Interviewer: The target is large ribosomal subunit protein uL23 from Roseiflexus castenholzii: MNAHQIIIRPLITEKNTNLMRFNKYSFEVDRNATKQQIKRAIEEIFSVRVTAVHTMNVRGKLRRRGRQYGYTPDWKKAIVTLAEGDRIDLFEGA

The starting design is a nanobody, numbered sequentially along its chain: QVQLVESGGGLVQAGGSLRLSCAASGFTLKPPYSHWYRQAPGKEREWVAAINSRNGSTHYADSVKGRFTISRDNAKNTVYLQMNSLKPEDTAVYYCNVFFFGASGERYNYWGQGTQVTVSA

Predicted starting complex, target first:
């Protein structure tokens, strides 16, 4: 499983944005990815050093899809902590 | 449409040098990171180097540190890989890669077609 398959998307919420002040970045990751796979994937993609990885399983939520209800899929969240002085640029520049 | 085109590969004797180029076109915004990867026959593709287009910082795989230099010409949308002190184990197809997220979490992952580098003993 390559790095691009492991790191699905960044999580941009008020809570996760506040964590960036502490050099922590949050991502949705492949459900089968291990902490070591996540660490290597982030270091490869973003050219940073990761000092810690915290993972959690997030239960899917009940939501309306058109006129029917269903649960969104469970997914895996990772919070990575970067070495002092390292930062991730998540989006394209001007 | 987005295109990445690698060039500059060839046959070189051990100890020699080559400079690879990756010309990018079709991007509406500058990607934040550009990468070089390589793949030797029968092996998995491996990461070689990265450059951050915003601040110019560079990072390298241990196997190429001190020998290879990644650089970028932002005006030409071109990324380079200067390869010095080449060894037979550097023989591979070299790929340019651009990967980034859109504002809504969209994934954009672009690869060139690759350029062959062959280092003879």
């Amino acid at each position: 499983m390559n790095a691009h398959q492991i790191i699905i998307r960044p999580l941009i919420t008020e809570k996760n944005t506040n964590l960036m002040r502490f050099n922590k970045y949050s991502f949705e990751v492949d459900r089968n990815a291990t902490k070591q796979q996540i660490k290597r994937a982030i270091e490869e993609i973003f050219s940073v050093r990761v000092t810690a990885v915290h993972t959690m399983n997030v239960r899917g939520k009940l939501r309306r899809r058109g006129r029917q209800y269903g649960y969104t899929p469970d997914w895996k969240k990772a919070i990575v902590t970067l070495a002092e002085g390292d930062r991730i640029d998540l989006f394209e520049g001007a | 449409q987005v295109q990445l085109v690698e060039s500059g590969g060839g046959l070189v004797q051990a100890g020699g040098s080559l400079r690879l180029s990756c010309a990018a076109s079709g991007f509406t915004l500058k990607p934040p990171y550009s990468h070089w990867y390589r793949q030797a026959p029968g092996k998995e593709r491996e990461w070689v180097a990265a450059i951050n287009s915003r601040n110019g910082s560079t990072h390298y795989a241990d196997s190429v540190k001190g020998r290879f230099t990644i650089s970028r010409d932002n005006a030409k949308n071109t990324v380079y890989l200067q390869m010095n002190s080449l060894k037979p184990e550097d023989t591979a197809v070299y790929y340019c890669n651009v990967f980034f997220f859109g504002a809504s979490g969209e994934r954009y992952n672009y690869w060139g077609q690759g350029t062959q580098v062959t280092v003879s003993a």

How does it sit?

Designer: Every structure and binding effect here is computed, not measured. In CDR1, the binder's His35 meets the target's helical Glu44 and Ile45, and Tyr33 lies against Phe46 and Asp89. CDR2 reaches the target's Ser47 and Asp89, while CDR3 covers its His4 and the strand from Ile7 to Pro10.

Interviewer: Is binding gained or reduced with Phe101 to Lys, in CDR3?

Designer: Greatly reduced, by prediction. The ring rests on the target's Ile8, Arg9 and Pro10, and the mutant has no reliable placement. A positive charge probably suits that largely nonpolar patch poorly, especially beside an arginine.

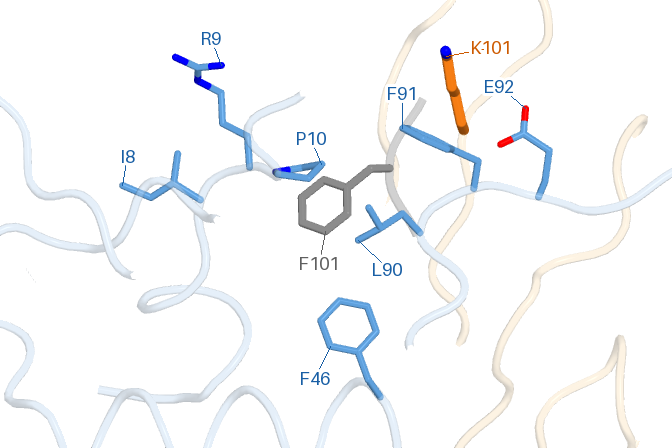
Phe101 to Lys on the starting pose, near the target's Ile8, Arg9 and Pro10, with the old side chain gray, the new orange and target residues blue. Each close-up shows one of several predicted models, with close polar atoms joined by dashes; the discussion ignores those that don't recur across predictions.

Interviewer: How would you categorise His35 to Phe in CDR1, with His59 to Tyr in CDR2?

Designer: Strongly affinity-reducing in the model, with no dependable pose. His35 hydrogen-bonds to the backbone of the target's Glu44 and Ile45, which a phenylalanine side chain cannot do. His59 leans on the target's Ser47, and either change could be responsible.

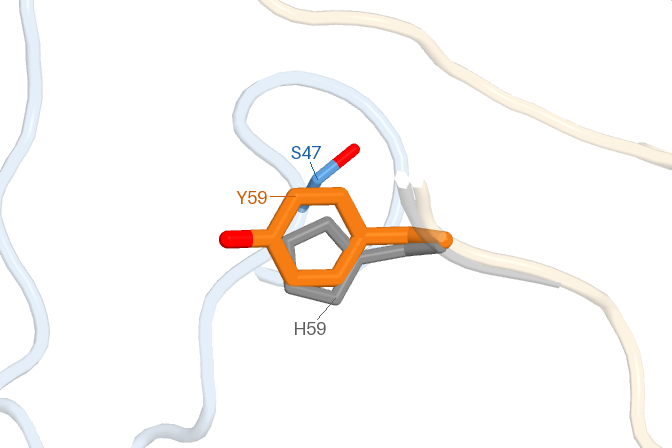
His59 to Tyr on the starting pose, beside the target's Ser47.

Interviewer: Better, worse or a tie for Arg54 to Phe, in CDR2?

Designer: Predicted worse. Arg54 forms a salt bridge with the target's Asp89, and an uncharged ring cannot replace it. That is a plausible cause, though the mutant's position is too uncertain to inspect.

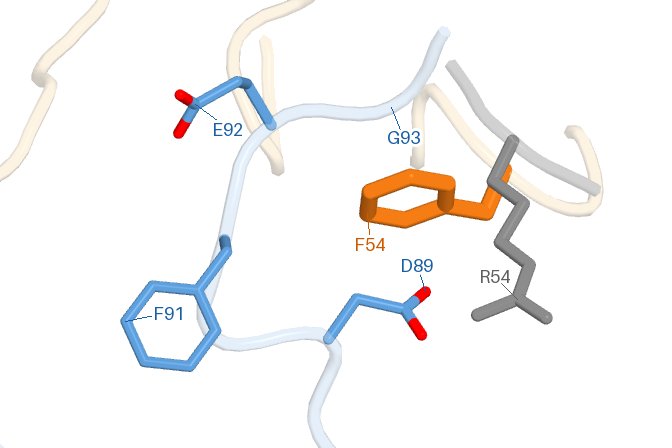
Arg54 to Phe on the starting pose, near the target's Asp89 and Phe91.

Interviewer: How do Phe100 to Leu and Arg107 to Tyr, both in CDR3, affect binding?

Designer: They are expected to erode it badly, leaving no trustworthy pose. Phe100 only grazes the target's Glu92, whereas Arg107 hydrogen-bonds to the backbone of its His4, Ile7 and Ile8. I suspect the loss of that long, positive donor, but neither change appears alone.

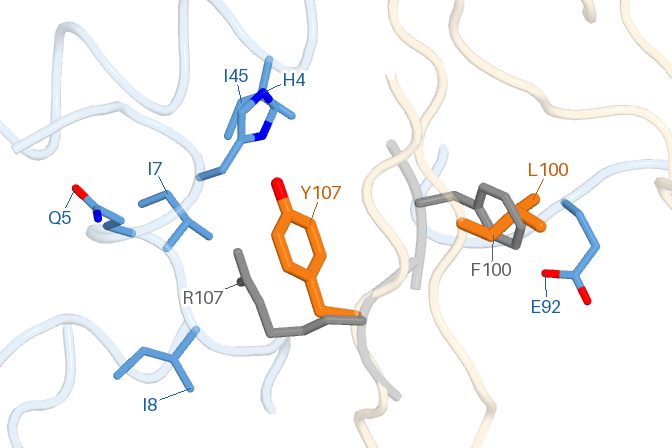
Arg107 to Tyr and Phe100 to Leu on the starting pose, with the target's His4, Ile7, Ile8 and Glu92.

Interviewer: Would His59 to Arg compromise the hold?

Designer: Unlikely; the predicted hold tightens. Arginine keeps histidine's contact with the target's Ser47 and extends to Glu43, adding a salt bridge and a hydrogen bond to its backbone. Reach and charge seem to outweigh losses elsewhere, including the binder's Tyr37 bond to Glu44. This mutant becomes the incumbent, the best design so far, on which the next change is made.

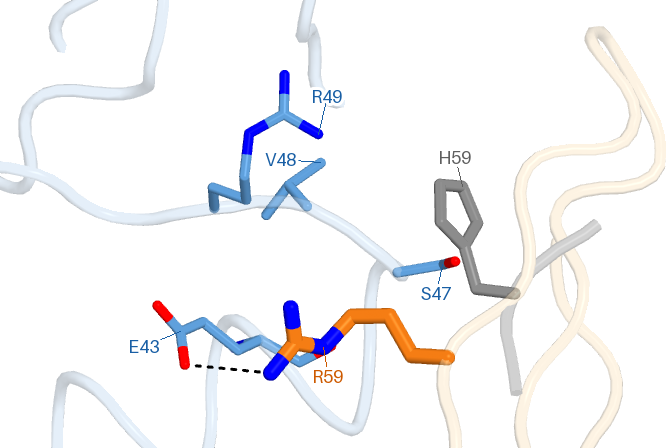
His59 to Arg, with the target's Glu43 and Ser47.

Interviewer: Do Phe101 to Leu and Ala103 to Leu, in CDR3, gain or lose binding?

Designer: They lose it, as computed. Leu103 fits against the target's Leu90, Phe91 and Glu92, where alanine makes little contact. Leu101 keeps Pro10 and Phe46 and finds Phe27 and Leu90, but leaves Ile7, Ile8 and Arg9. Giving up that strand may cost more than the new contacts return.

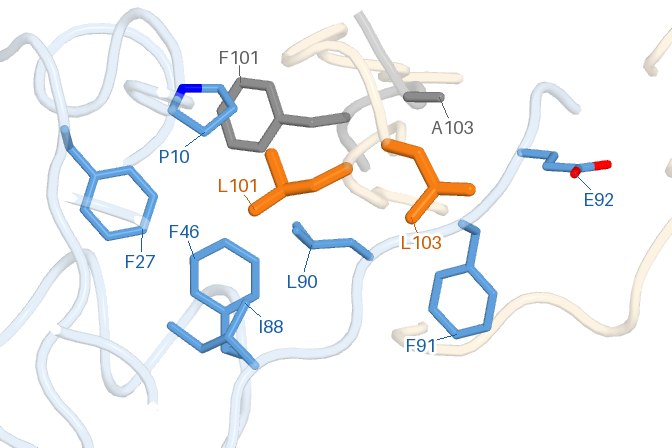
Phe101 to Leu and Ala103 to Leu, among the target's Pro10, Phe46, Leu90 and Phe91.

Interviewer: Which category fits Arg54 to Leu with Phe100 to Ile?

Designer: Sharply affinity-reducing, by prediction, and the pose is unresolved. Leucine removes a positive charge near the target's Arg87, but also forfeits the Asp89 salt bridge, as phenylalanine did. Phe100 only skims the target's Glu92 and Gly93, though its replacement may contribute.

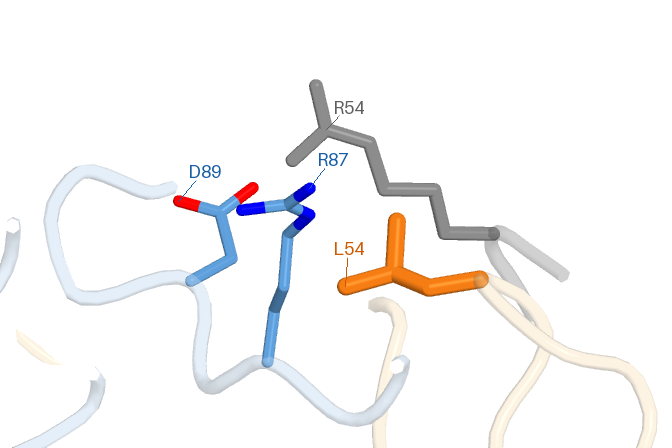
Arg54 to Leu, near the target's Arg87 and Asp89.

Interviewer: How would you tag Pro32 to Arg, in CDR1?

Designer: Worse in the model. Proline just brushes the target's Glu92, while arginine forms salt bridges with both Asp89 and Glu92. Elsewhere, the binder's Ser57 loses a hydrogen bond to Ser47, and Phe101 leaves Ile7. Perhaps proline's rigidity shapes the loop in a way that extra charge pairs cannot make up for.

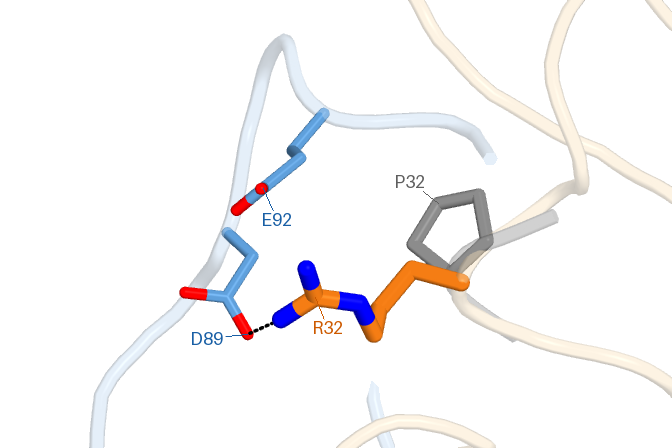
Pro32 to Arg, with the target's Asp89 and Glu92.

Interviewer: What does Ser57 to Asn, in CDR2, do to binding?

Designer: It leaves predicted binding about as is. Serine hydrogen-bonds with the target's Ser47, while asparagine only lightly meets Ser47 and Asp86. The binder's Arg54 also ends up clear of the target's like-charged Arg87, which might compensate. The incumbent keeps serine.

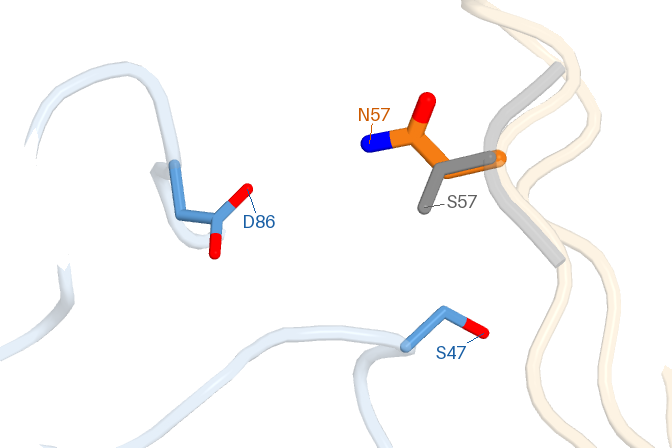
Ser57 to Asn, near the target's Ser47 and Asp86.

Interviewer: Would Asn55 to Arg in CDR2, with Ala103 to Val, weaken the hold?

Designer: Unlikely; it is expected to strengthen. Asn55 has no steady partner, whereas arginine lies along the target's Arg87 and forms a salt bridge with Asp89. Valine adds a nonpolar contact with the target's Phe91. Either could help, and both go into the new incumbent.

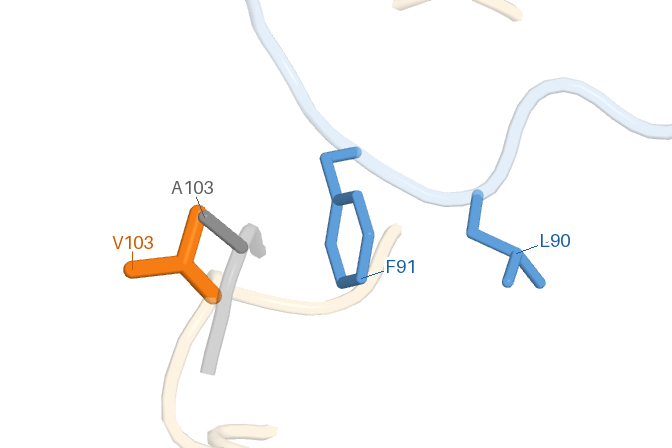
Ala103 to Val, beside the target's Leu90 and Phe91.

Interviewer: Gain or loss with Tyr33 to Arg in CDR1 and Phe101 to Met?

Designer: A large predicted loss, with no credible placement. Tyr33 rests against the target's Phe46 and Asp89 and bonds to the latter's backbone, while Phe101 spans Ile8 to Pro10 and Phe91. Flexible chains probably cover these surfaces less well than flat rings, though I cannot divide the blame.

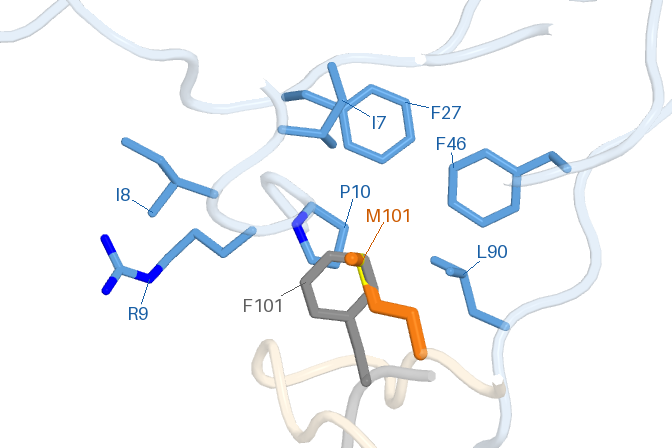
Phe101 to Met, among the target's Ile8, Arg9, Pro10 and Phe46.

Interviewer: How do you classify Pro32 to Glu with Arg59 to Lys?

Designer: Heavily affinity-reducing, as modelled. Pro32 now lies against the target's Asp89 and Phe91, and glutamate brings a like charge close to Asp89. Lys59 still touches the target's Glu43 and Ser47 but lacks the salt bridge. Both could hurt, and the binder's Leu29 and Lys30 also lose their bonds to the target's tail.

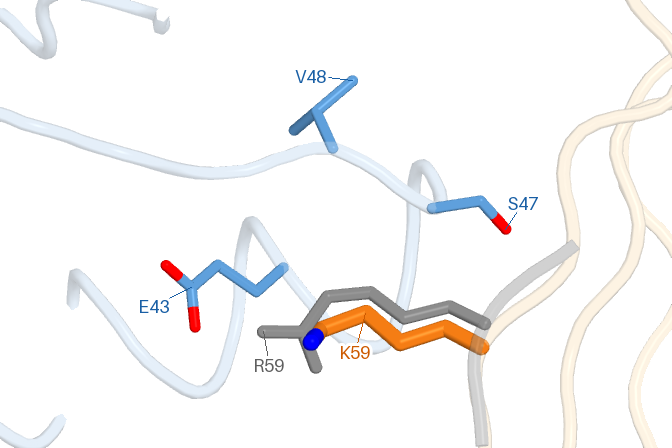
Arg59 to Lys, with the target's Glu43 and Ser47.

Interviewer: Is His35 to Tyr with Phe101 to Ile better, worse or level?

Designer: Far worse by prediction, without a settled pose. Tyrosine may be too bulky to reproduce histidine's bond to the backbone of the target's Ile45, and branched isoleucine may fit the strand around Pro10 poorly. Their effects cannot be separated.

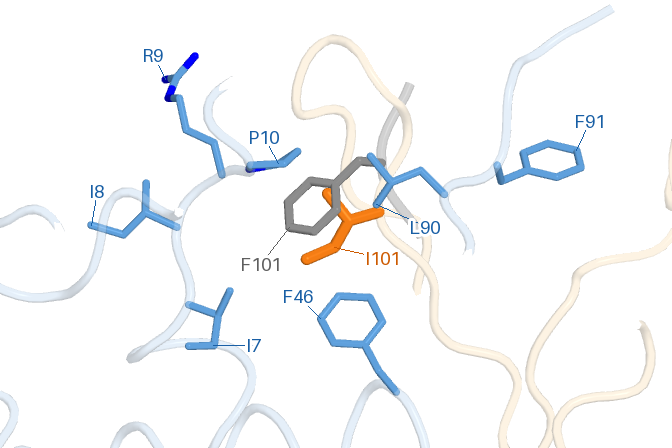
Phe101 to Ile, near the target's Ile8, Arg9 and Pro10.

Interviewer: Briefly, what follows from Asn52 to Ser in CDR2 and Phe99 to Gln in CDR3?

Designer: Computed binding falls steeply. The shorter serine loses asparagine's hydrogen bond to the target's Asp89 and only skirts Ser47. Gln99 keeps contact with the target's His4 and Ile45, and even bonds to His4, but offers less nonpolar surface. Either loss might matter.

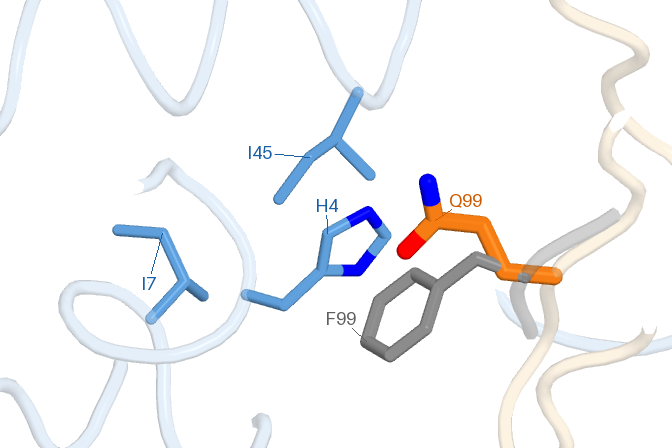
Phe99 to Gln, with the target's His4 and Ile45.

Interviewer: Would Arg107 to Lys put the hold at risk?

Designer: Unlikely; the predicted hold stays about the same. Lysine still bonds to the backbone of the target's His4 and Ile7, and touches Ile8 without bonding to it. Either long, positive donor seems adequate. The incumbent retains arginine.

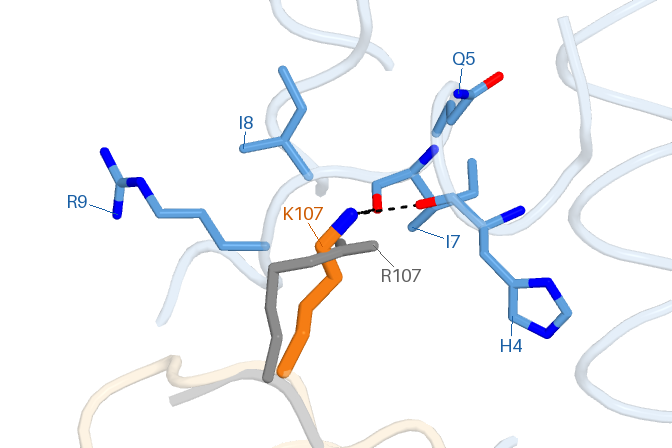
Arg107 to Lys, beside the target's His4, Ile7 and Ile8.

Interviewer: Does binding rise or fall with Phe99 to His?

Designer: It falls in the model. Histidine keeps the contact with the target's His4 but loses Ile45, and the binder's Phe101 comes away from Ile8. Together with the glutamine mutant, this suggests a preference for a large nonpolar side chain here.

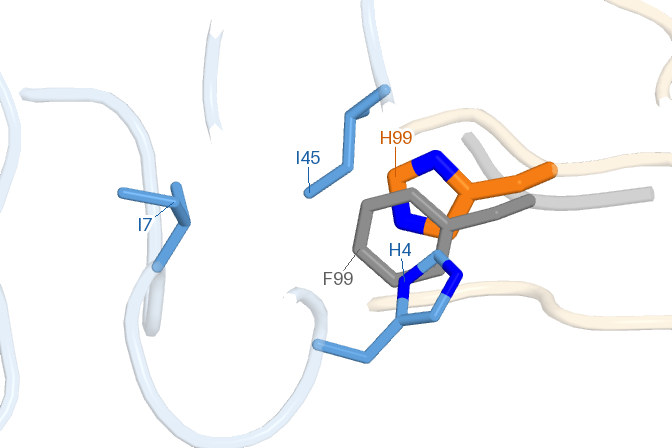
Phe99 to His, near the target's His4 and Ile45.

Interviewer: And the category for Ala50 to Ser, in CDR2?

Designer: Affinity-enhancing, by prediction. Alanine makes only glancing contact with the target's Glu44 and Ser47, while serine hydrogen-bonds to the Glu44 backbone. The hydroxyl apparently supplies a partner while adding little bulk. This is now the incumbent.

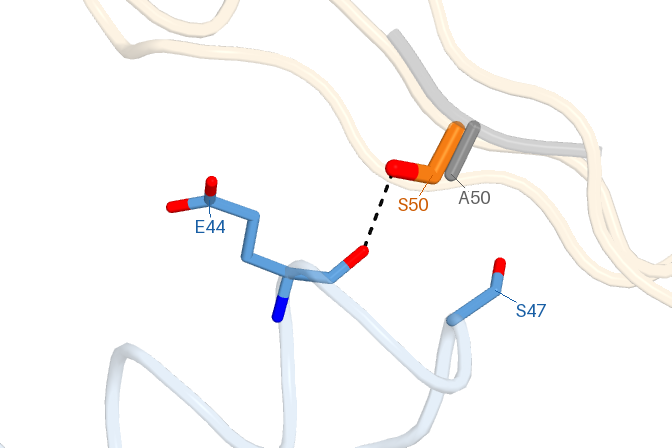
Ala50 to Ser, with the target's Glu44 and Ser47.

Interviewer: What tag goes on Leu29 to Phe in CDR1, with Asn109 to Asp in CDR3?

Designer: Better, as computed. Leu29 lies along the target's Glu92 and Gly93, whereas phenylalanine settles against Phe91, which the binder's Phe100 now meets too. Asp109 turns a faint contact with the target's His4 into a hydrogen bond. Aromatic clustering and a charged acceptor could both contribute, and the incumbent takes both changes.

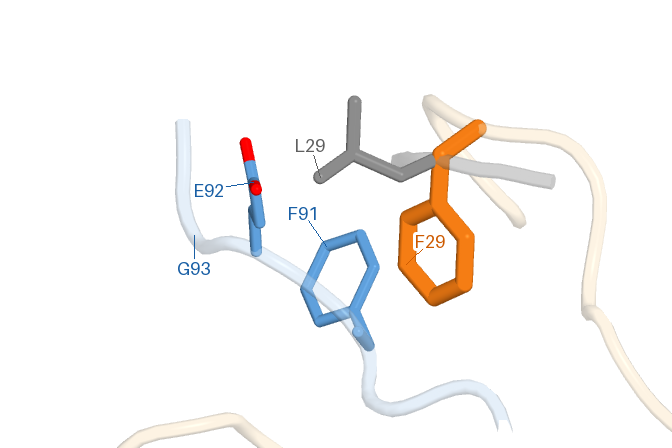
Leu29 to Phe, near the target's Phe91, Glu92 and Gly93.

Interviewer: How does Ser57 to Asn affect binding on this incumbent?

Designer: Predicted binding is again roughly unchanged. Asparagine keeps a bond to the backbone of the target's Ser47, but serine's other bonds there go, as does one from the binder's Thr58. The contacts don't explain the tie. Serine stays.

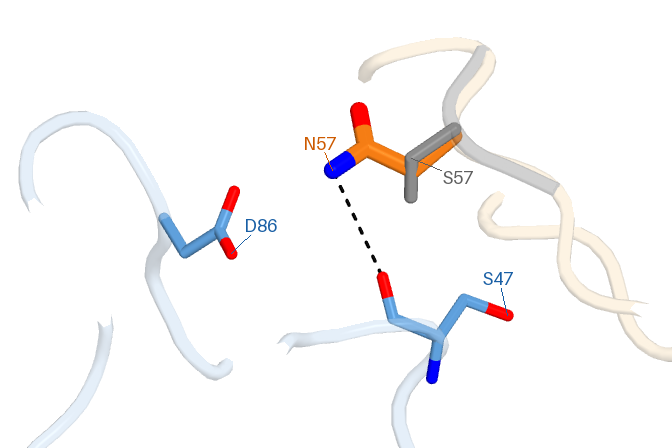
Ser57 to Asn, with the target's Ser47 and Asp86.

Interviewer: Which design comes out best overall?

Designer: The one carrying Leu29 to Phe, Ala50 to Ser, Asn55 to Arg, His59 to Arg, Ala103 to Val and Asn109 to Asp. It is predicted to bind far better than the start, with a confidently modelled interface.

Its sequence is: QVQLVESGGGLVQAGGSLRLSCAASGFTFKPPYSHWYRQAPGKEREWVASINSRRGSTRYADSVKGRFTISRDNAKNTVYLQMNSLKPEDTAVYYCNVFFFGVSGERYDYWGQGTQVTVSA

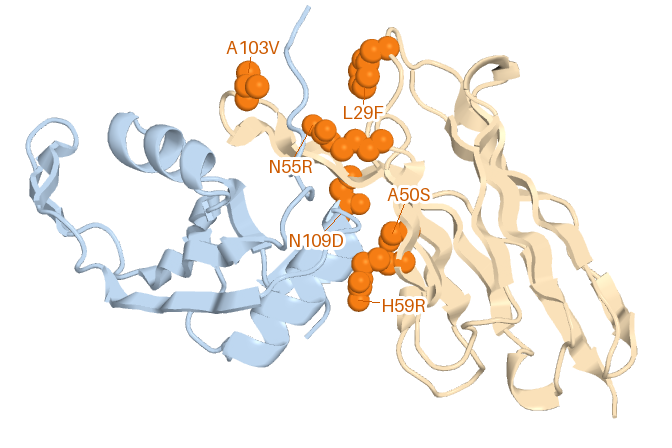
The whole final complex, with the target pale blue, the binder pale orange and side chains that differ from the start as orange spheres.

Interviewer: So what does this target want from a binder?

Designer: The predictions favor phenylalanine at binder position 101, over the target's Ile7 to Pro10 strand, and at 99, against His4 and Ile45. They favor a long, positive donor at 107 for the nearby backbone, arginine at 59 for Glu43, and a small hydroxyl at 50 for the Glu44 backbone. Position 57 accepts serine or asparagine.

On evidence from paired changes, they also favor Tyr33, Asn52 and Arg55 around the target's Asp89, nonpolar Phe29 and Val103 by its Phe91, and Asp109 at its His4.

They argue against nonpolar replacements for Arg54, polar ones for Phe99, any tested replacement for Phe101 and, less certainly, larger rings for His35. Charged replacements for Pro32 also fare poorly, even when they form new salt bridges.